Mutations in an antibody Fv modelled against a bacterial HMA domain-containing protein

The target is a bacterial HMA domain-containing protein with the sequence: MALKLKVPNIACEGCAETITESIHTMEPDAKVEVDVQAKTVTVESTASEESIKQSIVAAGYEIEGYQ

The starting Fv, numbered sequentially along each chain, is: VH: EVQLVESGGGLVQPDGSLRLSCAVSGYSISIGLPVNWIRQAPGKGLEWVASVWPSGTTYYNPSVKGRITISRDDSKNTFYLQMNSLRAEDTAVYYCARRVRTSSGKSVEVWGQGTLVTVSS VL: DIQLTQSPSSLSASVGDRVTITCRASQSLFHALHNFLNWYQQKPGKAPKLLIYAADKLESGVPSRFSGSGSGTDFTLTISSLQPEDFATYYCQQKLDYPRTFGQGTKVEIK

All structures and binding effects described here are computed predictions, and none has been measured.

Round 1 combines heavy-chain R101T and V108K in CDR-H3, and the modelled interaction gets stronger. R101 hydrogen-bonds to target H24, whereas the shorter threonine rests against both target H24 and T25. Position 108 makes no lasting target contact with either side chain. The Fv also repositions, with heavy-chain P34 moving from target E13 to E17, so the gain may reflect the overall fit. Both mutations enter the working design.

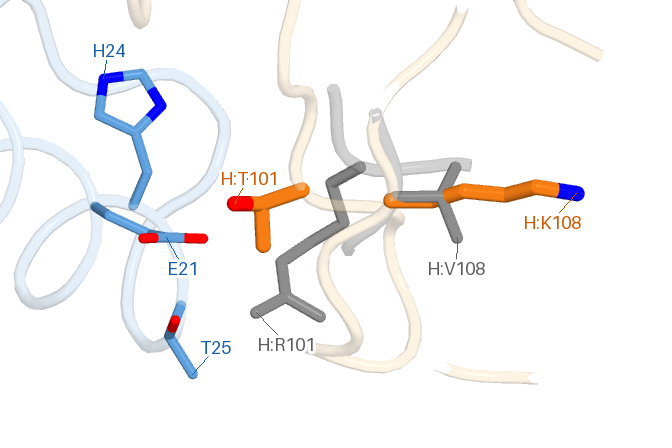
Heavy-chain R101T and V108K with target E21, H24 and T25, the old binder overlaid on the new pose; old side chains are gray, new ones orange and target residues blue. Dashes in these pictures mark polar contacts in a single prediction; only those that persist from model to model count as bonds in the text.

In round 2, heavy-chain L33I and S107R have a strongly negative predicted effect. L33 in CDR-H1 lies across target helix residues E17, T20 and E21, but isoleucine keeps only T20. In CDR-H3, R107 replaces the serine's hydrogen bond to target E21 with a salt bridge. Isoleucine branches closer to the backbone and may fit the helix less well, although either mutation could be responsible. Neither is kept.

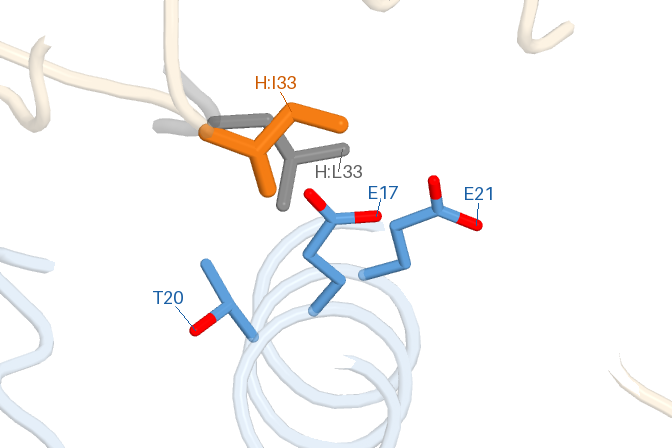
Heavy-chain L33I with target E17, T20 and E21.

Round 3 tests light-chain A32Q in CDR-L1, which is predicted to be harmless. Glutamine keeps the alanine's contact with target Y61 and adds a hydrogen bond to target N9, while light-chain D97 loses its bond to the target E13 backbone. The gain and loss may offset each other, and the working design stays as it is.

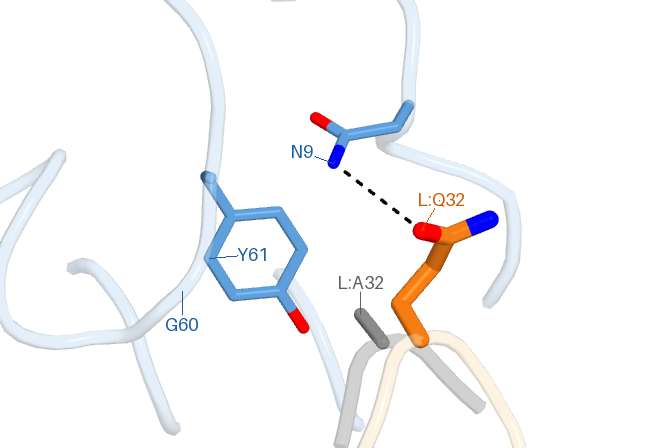
Light-chain A32Q with target N9, G60 and Y61.

With light-chain A32P in round 4, the Fv is predicted to bind more tightly. Proline touches target Y61 as alanine does, and neighbouring light-chain L33 gains contact with target G60, though light-chain H31 loses target C15. Proline restricts the backbone, so it plausibly holds CDR-L1 in a shape that suits this target loop. The mutation is carried forward.

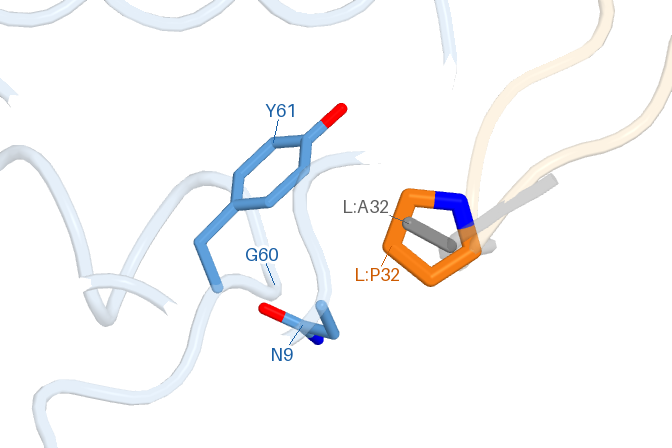
Light-chain A32P with target N9, G60 and Y61.

Round 5 pairs the heavy-chain reversion T101R with light-chain L96Y, and the modelled interaction gets much weaker. Arginine hydrogen-bonds to the target H24 backbone in place of the threonine's packing. In CDR-L3, Y96 retains the leucine's contact with target C12 and its backbone bonds to target E13 and G14. Heavy-chain I31 loses target H24, and heavy-chain Y59 loses target E13. The larger side chains may disturb the surrounding fit, and both are dropped.

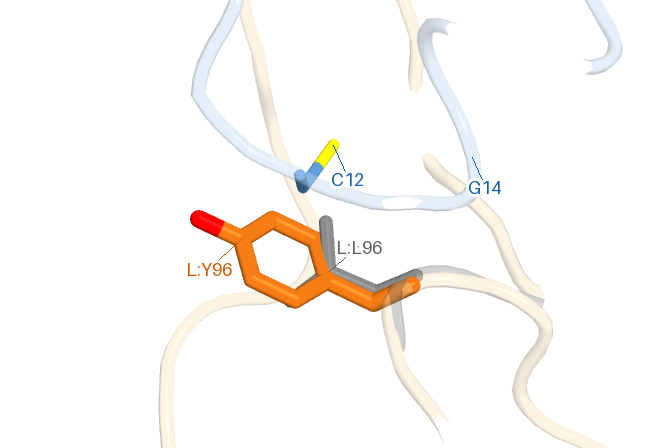
Light-chain L96Y with target C12 and G14.

Heavy-chain G105M and light-chain K95E, in round 6, are predicted to be very harmful. Methionine turns a marginal CDR-H3 contact with target T25 into a fuller one. In CDR-L3, however, K95 forms a salt bridge with target E17 and a backbone bond with target G14, and glutamate loses both while placing a negative charge beside E17. Repulsion is the likely cause, though it is not tested alone. The working design is unchanged.

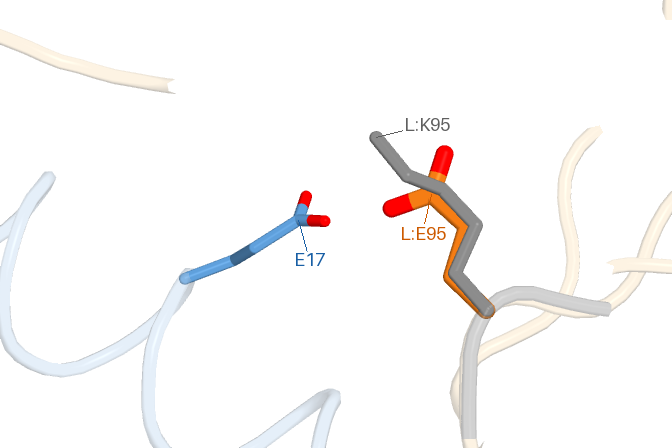
Light-chain K95E with target E17.

Round 7 introduces heavy-chain P34S and light-chain Y98K, giving a design predicted to bind far more weakly. Serine gives up the proline's contact with target E17 in CDR-H1. In CDR-L3, Y98 lies against target E13, which lysine only grazes despite its complementary charge. Hydrogen bonds to E13 from heavy-chain Y59 and light-chain L96 also disappear. Shape may matter more than added charge here, and the pair is discarded.

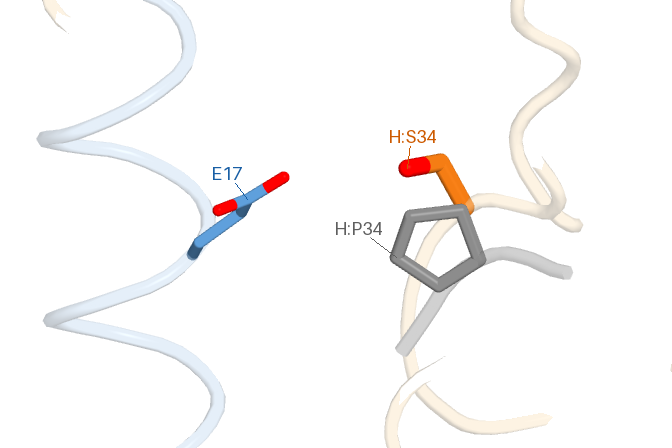
Heavy-chain P34S with target E17.

For heavy-chain G32N and R99N in round 8, the predicted effect is negative. Where G32 in CDR-H1 only skirts target T20 and H24, asparagine hydrogen-bonds to T20 and reaches target strand residues V32 and E33. In CDR-H3, N99 trades the arginine's salt bridge with target E21 for a hydrogen bond to target E17, and the Fv settles differently. The new bonds may not repay the lost charge pair or glycine's flexibility. Neither mutation is adopted.

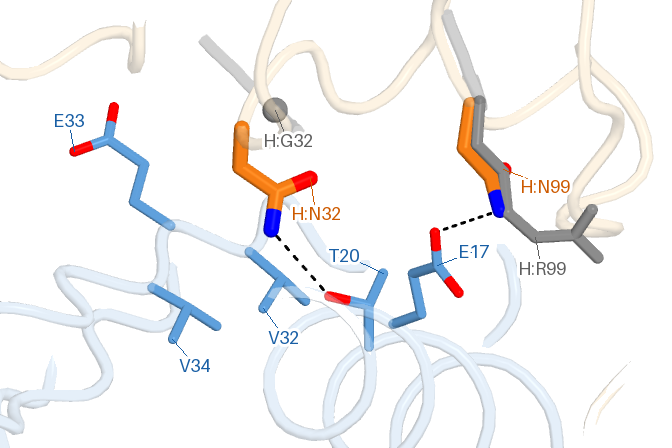
Heavy-chain G32N and R99N with target E17, T20, V32, E33 and V34, the old binder overlaid on the new pose.

Round 9 makes light-chain L96F and Y98F, and the modelled interaction weakens sharply. The phenylalanines preserve the contacts with target C12 and E13, respectively, but position 96 loses its backbone hydrogen bonds to target E13 and G14. This suggests that CDR-L3 no longer aligns with the start of the target helix. The working design retains L96 and Y98.

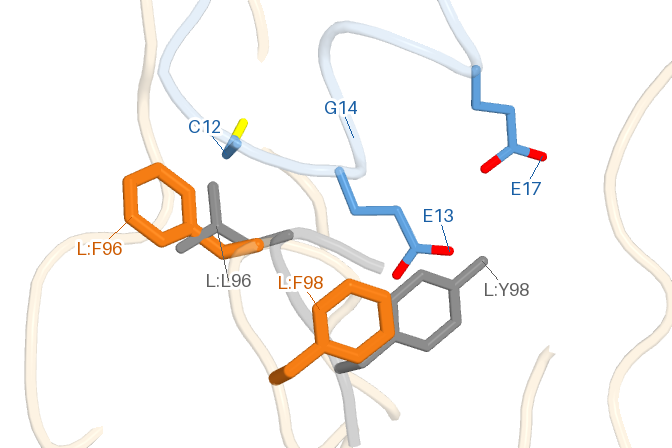
Light-chain L96F and Y98F with target C12, E13, G14 and E17.

In round 10, heavy-chain W53F and light-chain R100L are predicted to be helpful. W53 in CDR-H2 lies against target A16 and E17, while the smaller phenylalanine meets the hydrophobic target V36. In CDR-L3, leucine surrenders the arginine's salt bridge with target E17 and only brushes target C12 and E13. The Fv reorients, bringing heavy-chain P34 and N36 back to target E13. Better overall seating may outweigh the lost salt bridge, and both mutations join the working design.

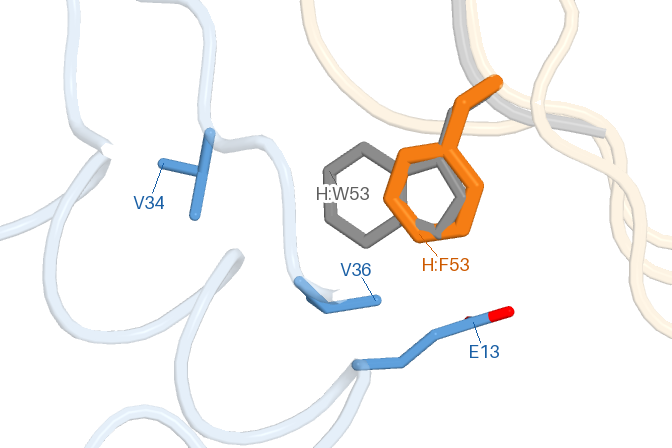
Heavy-chain W53F with target E13, V34 and V36, the old binder overlaid on the new pose.

Light-chain L33F and Y98R follow in round 11, with weaker predicted binding. Phenylalanine contacts target G60 just as leucine does. Y98 now touches target C12 and E13 and hydrogen-bonds to E13, whereas arginine loses these contacts and merely skims target V36. Light-chain K57 also loses its salt bridge with target E21. As with lysine, a long basic side chain seems a poor substitute for the ring at 98. The pair is not kept.

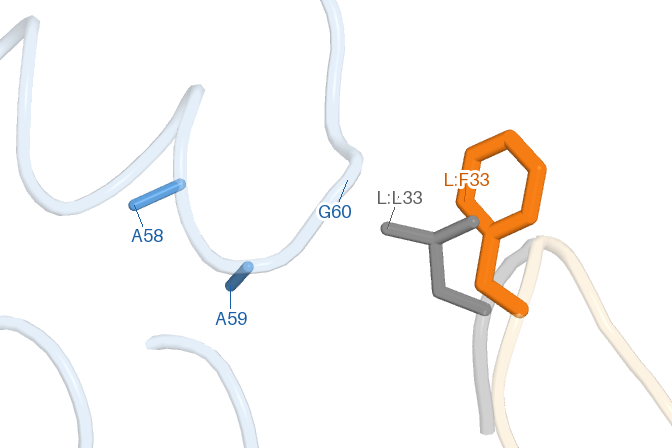
Light-chain L33F with target A58, A59 and G60.

Round 12 tests heavy-chain T57E in CDR-H2, and the modelled interaction is essentially unchanged. Threonine touches target Q37, while glutamate contacts both target V36 and Q37 and hydrogen-bonds to their backbone. It also approaches the acidic target D35, where repulsion may cancel the gain. The working design keeps T57.

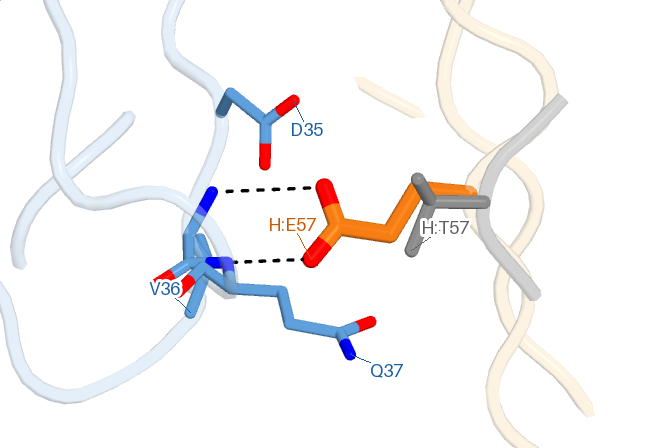
Heavy-chain T57E with target D35, V36 and Q37.

Round 13 combines heavy-chain L33Q with heavy-chain T57E, and the predicted effect is neutral. E57 repeats its contacts from the previous round. Glutamine loses the leucine's contact with target A16, keeps target E17 and T20, and adds a hydrogen bond to T20. Since T57E alone makes little difference, glutamine appears to be an even exchange. Neither is carried forward.

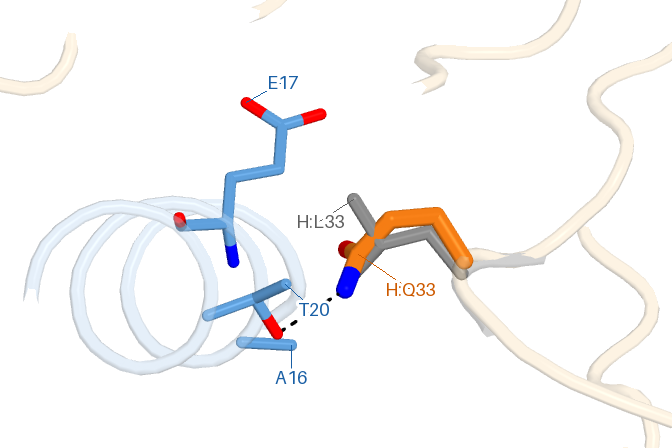
Heavy-chain L33Q with target A16, E17 and T20.

Light-chain L100P, in round 14, is predicted to be harmful. Leucine has only slight contact with target C12 and E13, and proline has none that persists. So small a loss hardly explains the result, and proline may instead distort CDR-L3 or its packing within the Fv. L100 stays.

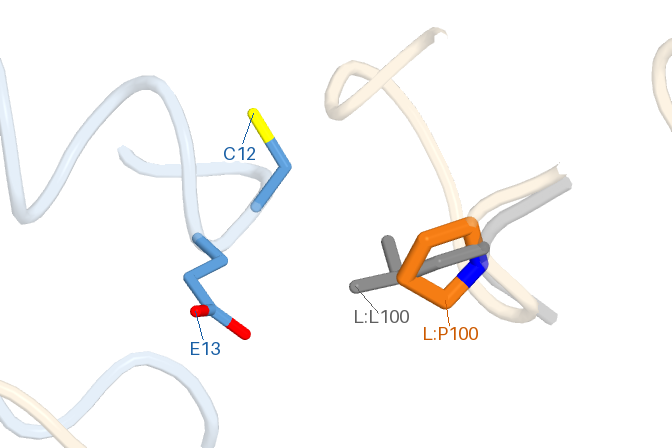
Light-chain L100P with target C12 and E13.

With heavy-chain G32H and R99H in round 15, the modelled interaction gets weaker. Glycine lightly touches target V32 and E33, and histidine only V32. H99 lies against target E17 as arginine does, while the salt bridge between light-chain K57 and target E21 disappears. Mostly uncharged histidine may suit this acidic surface less well, but the direct contacts explain little. Both mutations are dropped.

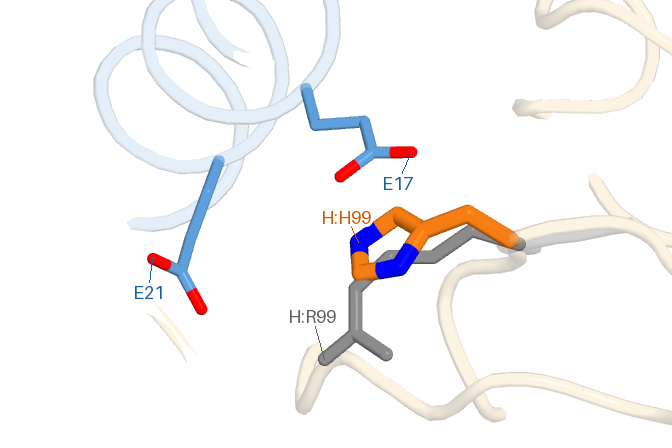
Heavy-chain R99H with target E17 and E21.

Round 16 makes light-chain Y98H, which is predicted to be harmless. Histidine loses the tyrosine's contact with target C12 but still rests against target E13 and hydrogen-bonds to it, so another polar ring seems able to serve here. Light-chain K57 again loses target E21, while heavy-chain G32 gains a backbone bond to target V32. The working design keeps tyrosine.

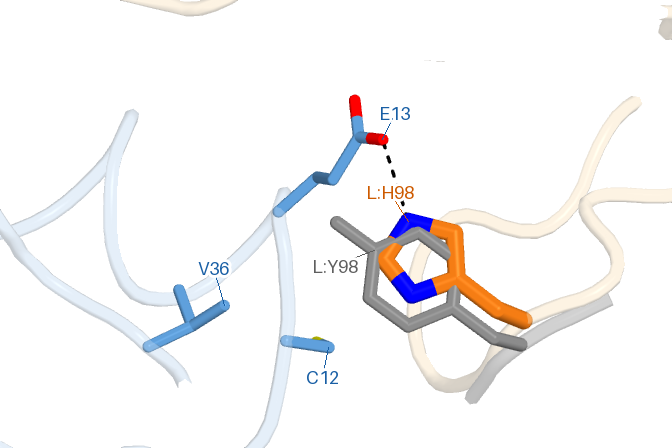
Light-chain Y98H with target C12, E13 and V36.

In round 17, heavy-chain P34N and light-chain Y53K give a design predicted to bind more weakly. Asparagine keeps the proline's contact with target E13 and adds a hydrogen bond. At framework position 53, lysine replaces the tyrosine's hydrogen bond to target E21 with salt bridges to target E17 and E21. However, heavy-chain S51 loses its bond to E13, heavy-chain L33 loses target T20, and light-chain K57 loses E21. The new interactions may simply displace existing ones, and neither mutation is retained.

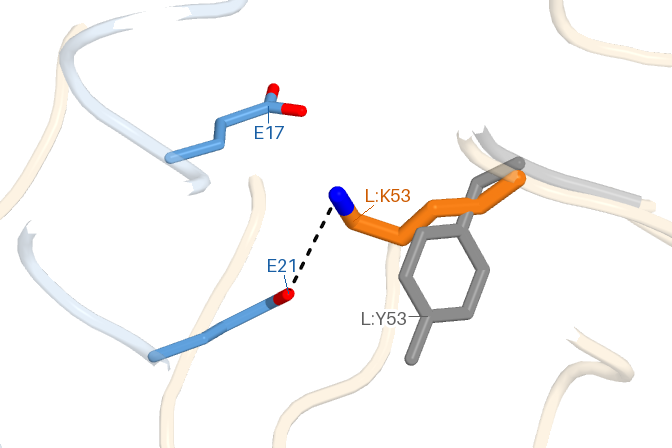
Light-chain Y53K with target E17 and E21.

Round 18 tests light-chain L96F alone, with no appreciable change in predicted binding. Leucine now only grazes target A11 and C12, and phenylalanine only C12. Unlike in round 9, there are no backbone bonds here to lose, so this result cannot assign that earlier decline to light-chain Y98F. The working design is unchanged.

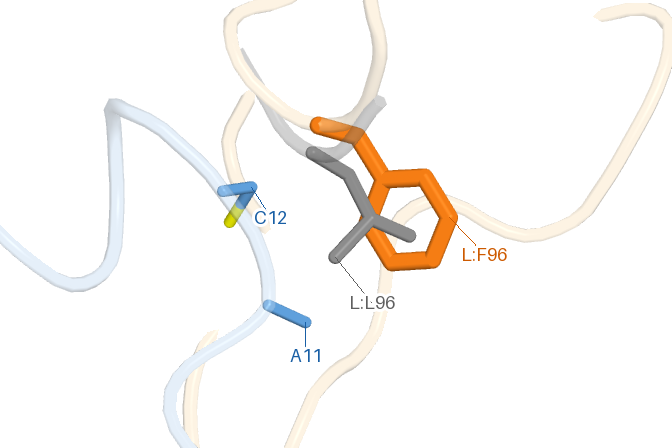
Light-chain L96F with target A11 and C12.

The best design overall is the one from round 10, carrying heavy-chain W53F, R101T and V108K and light-chain A32P and R100L. It is predicted to bind far more tightly than the starting Fv, and its interface is modelled with confidence. Its sequence is: VH: EVQLVESGGGLVQPDGSLRLSCAVSGYSISIGLPVNWIRQAPGKGLEWVASVFPSGTTYYNPSVKGRITISRDDSKNTFYLQMNSLRAEDTAVYYCARRVTTSSGKSKEVWGQGTLVTVSS VL: DIQLTQSPSSLSASVGDRVTITCRASQSLFHPLHNFLNWYQQKPGKAPKLLIYAADKLESGVPSRFSGSGSGTDFTLTISSLQPEDFATYYCQQKLDYPLTFGQGTKVEIK

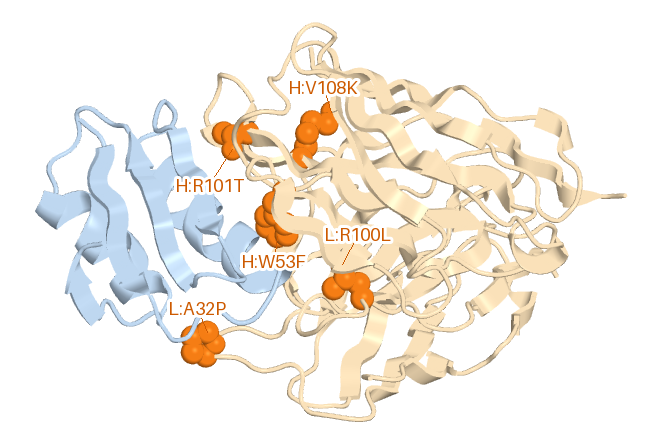
The final complex, with the target in pale blue, the binder in pale orange and side chains that differ from the start as orange spheres.

The predictions favor a binder that surrounds the target's acidic helix residues E13, E17 and E21 with well-placed positive charges and hydrogen-bond donors. Light-chain K95 pairs with E13 and E17. Heavy-chain N36 and S51 and a polar ring at light-chain 98, either tyrosine or histidine, hydrogen-bond to E13. Light-chain Y53 and K57 engage E21, and heavy-chain R99 lies against E17. Along the same helix, the favored residues are heavy-chain P34 at E13, leucine or glutamine at heavy-chain 33 near T20, and the compact heavy-chain T101 at H24.

On either side, the models favor close packing, with heavy-chain F53 and Y59 on target V36, light-chain F36 on target G14 and C15, and light-chain P32 on target G60 and Y61. They argue against an acidic residue at light-chain 95, long basic residues at light-chain 98, proline at light-chain 100, and replacing heavy-chain P34 or the G32 and R99 pair, although of these only the proline is tested alone. Extra hydrogen bonds and salt bridges do not by themselves improve predicted binding, which seems to depend more on how well the loops fit the target.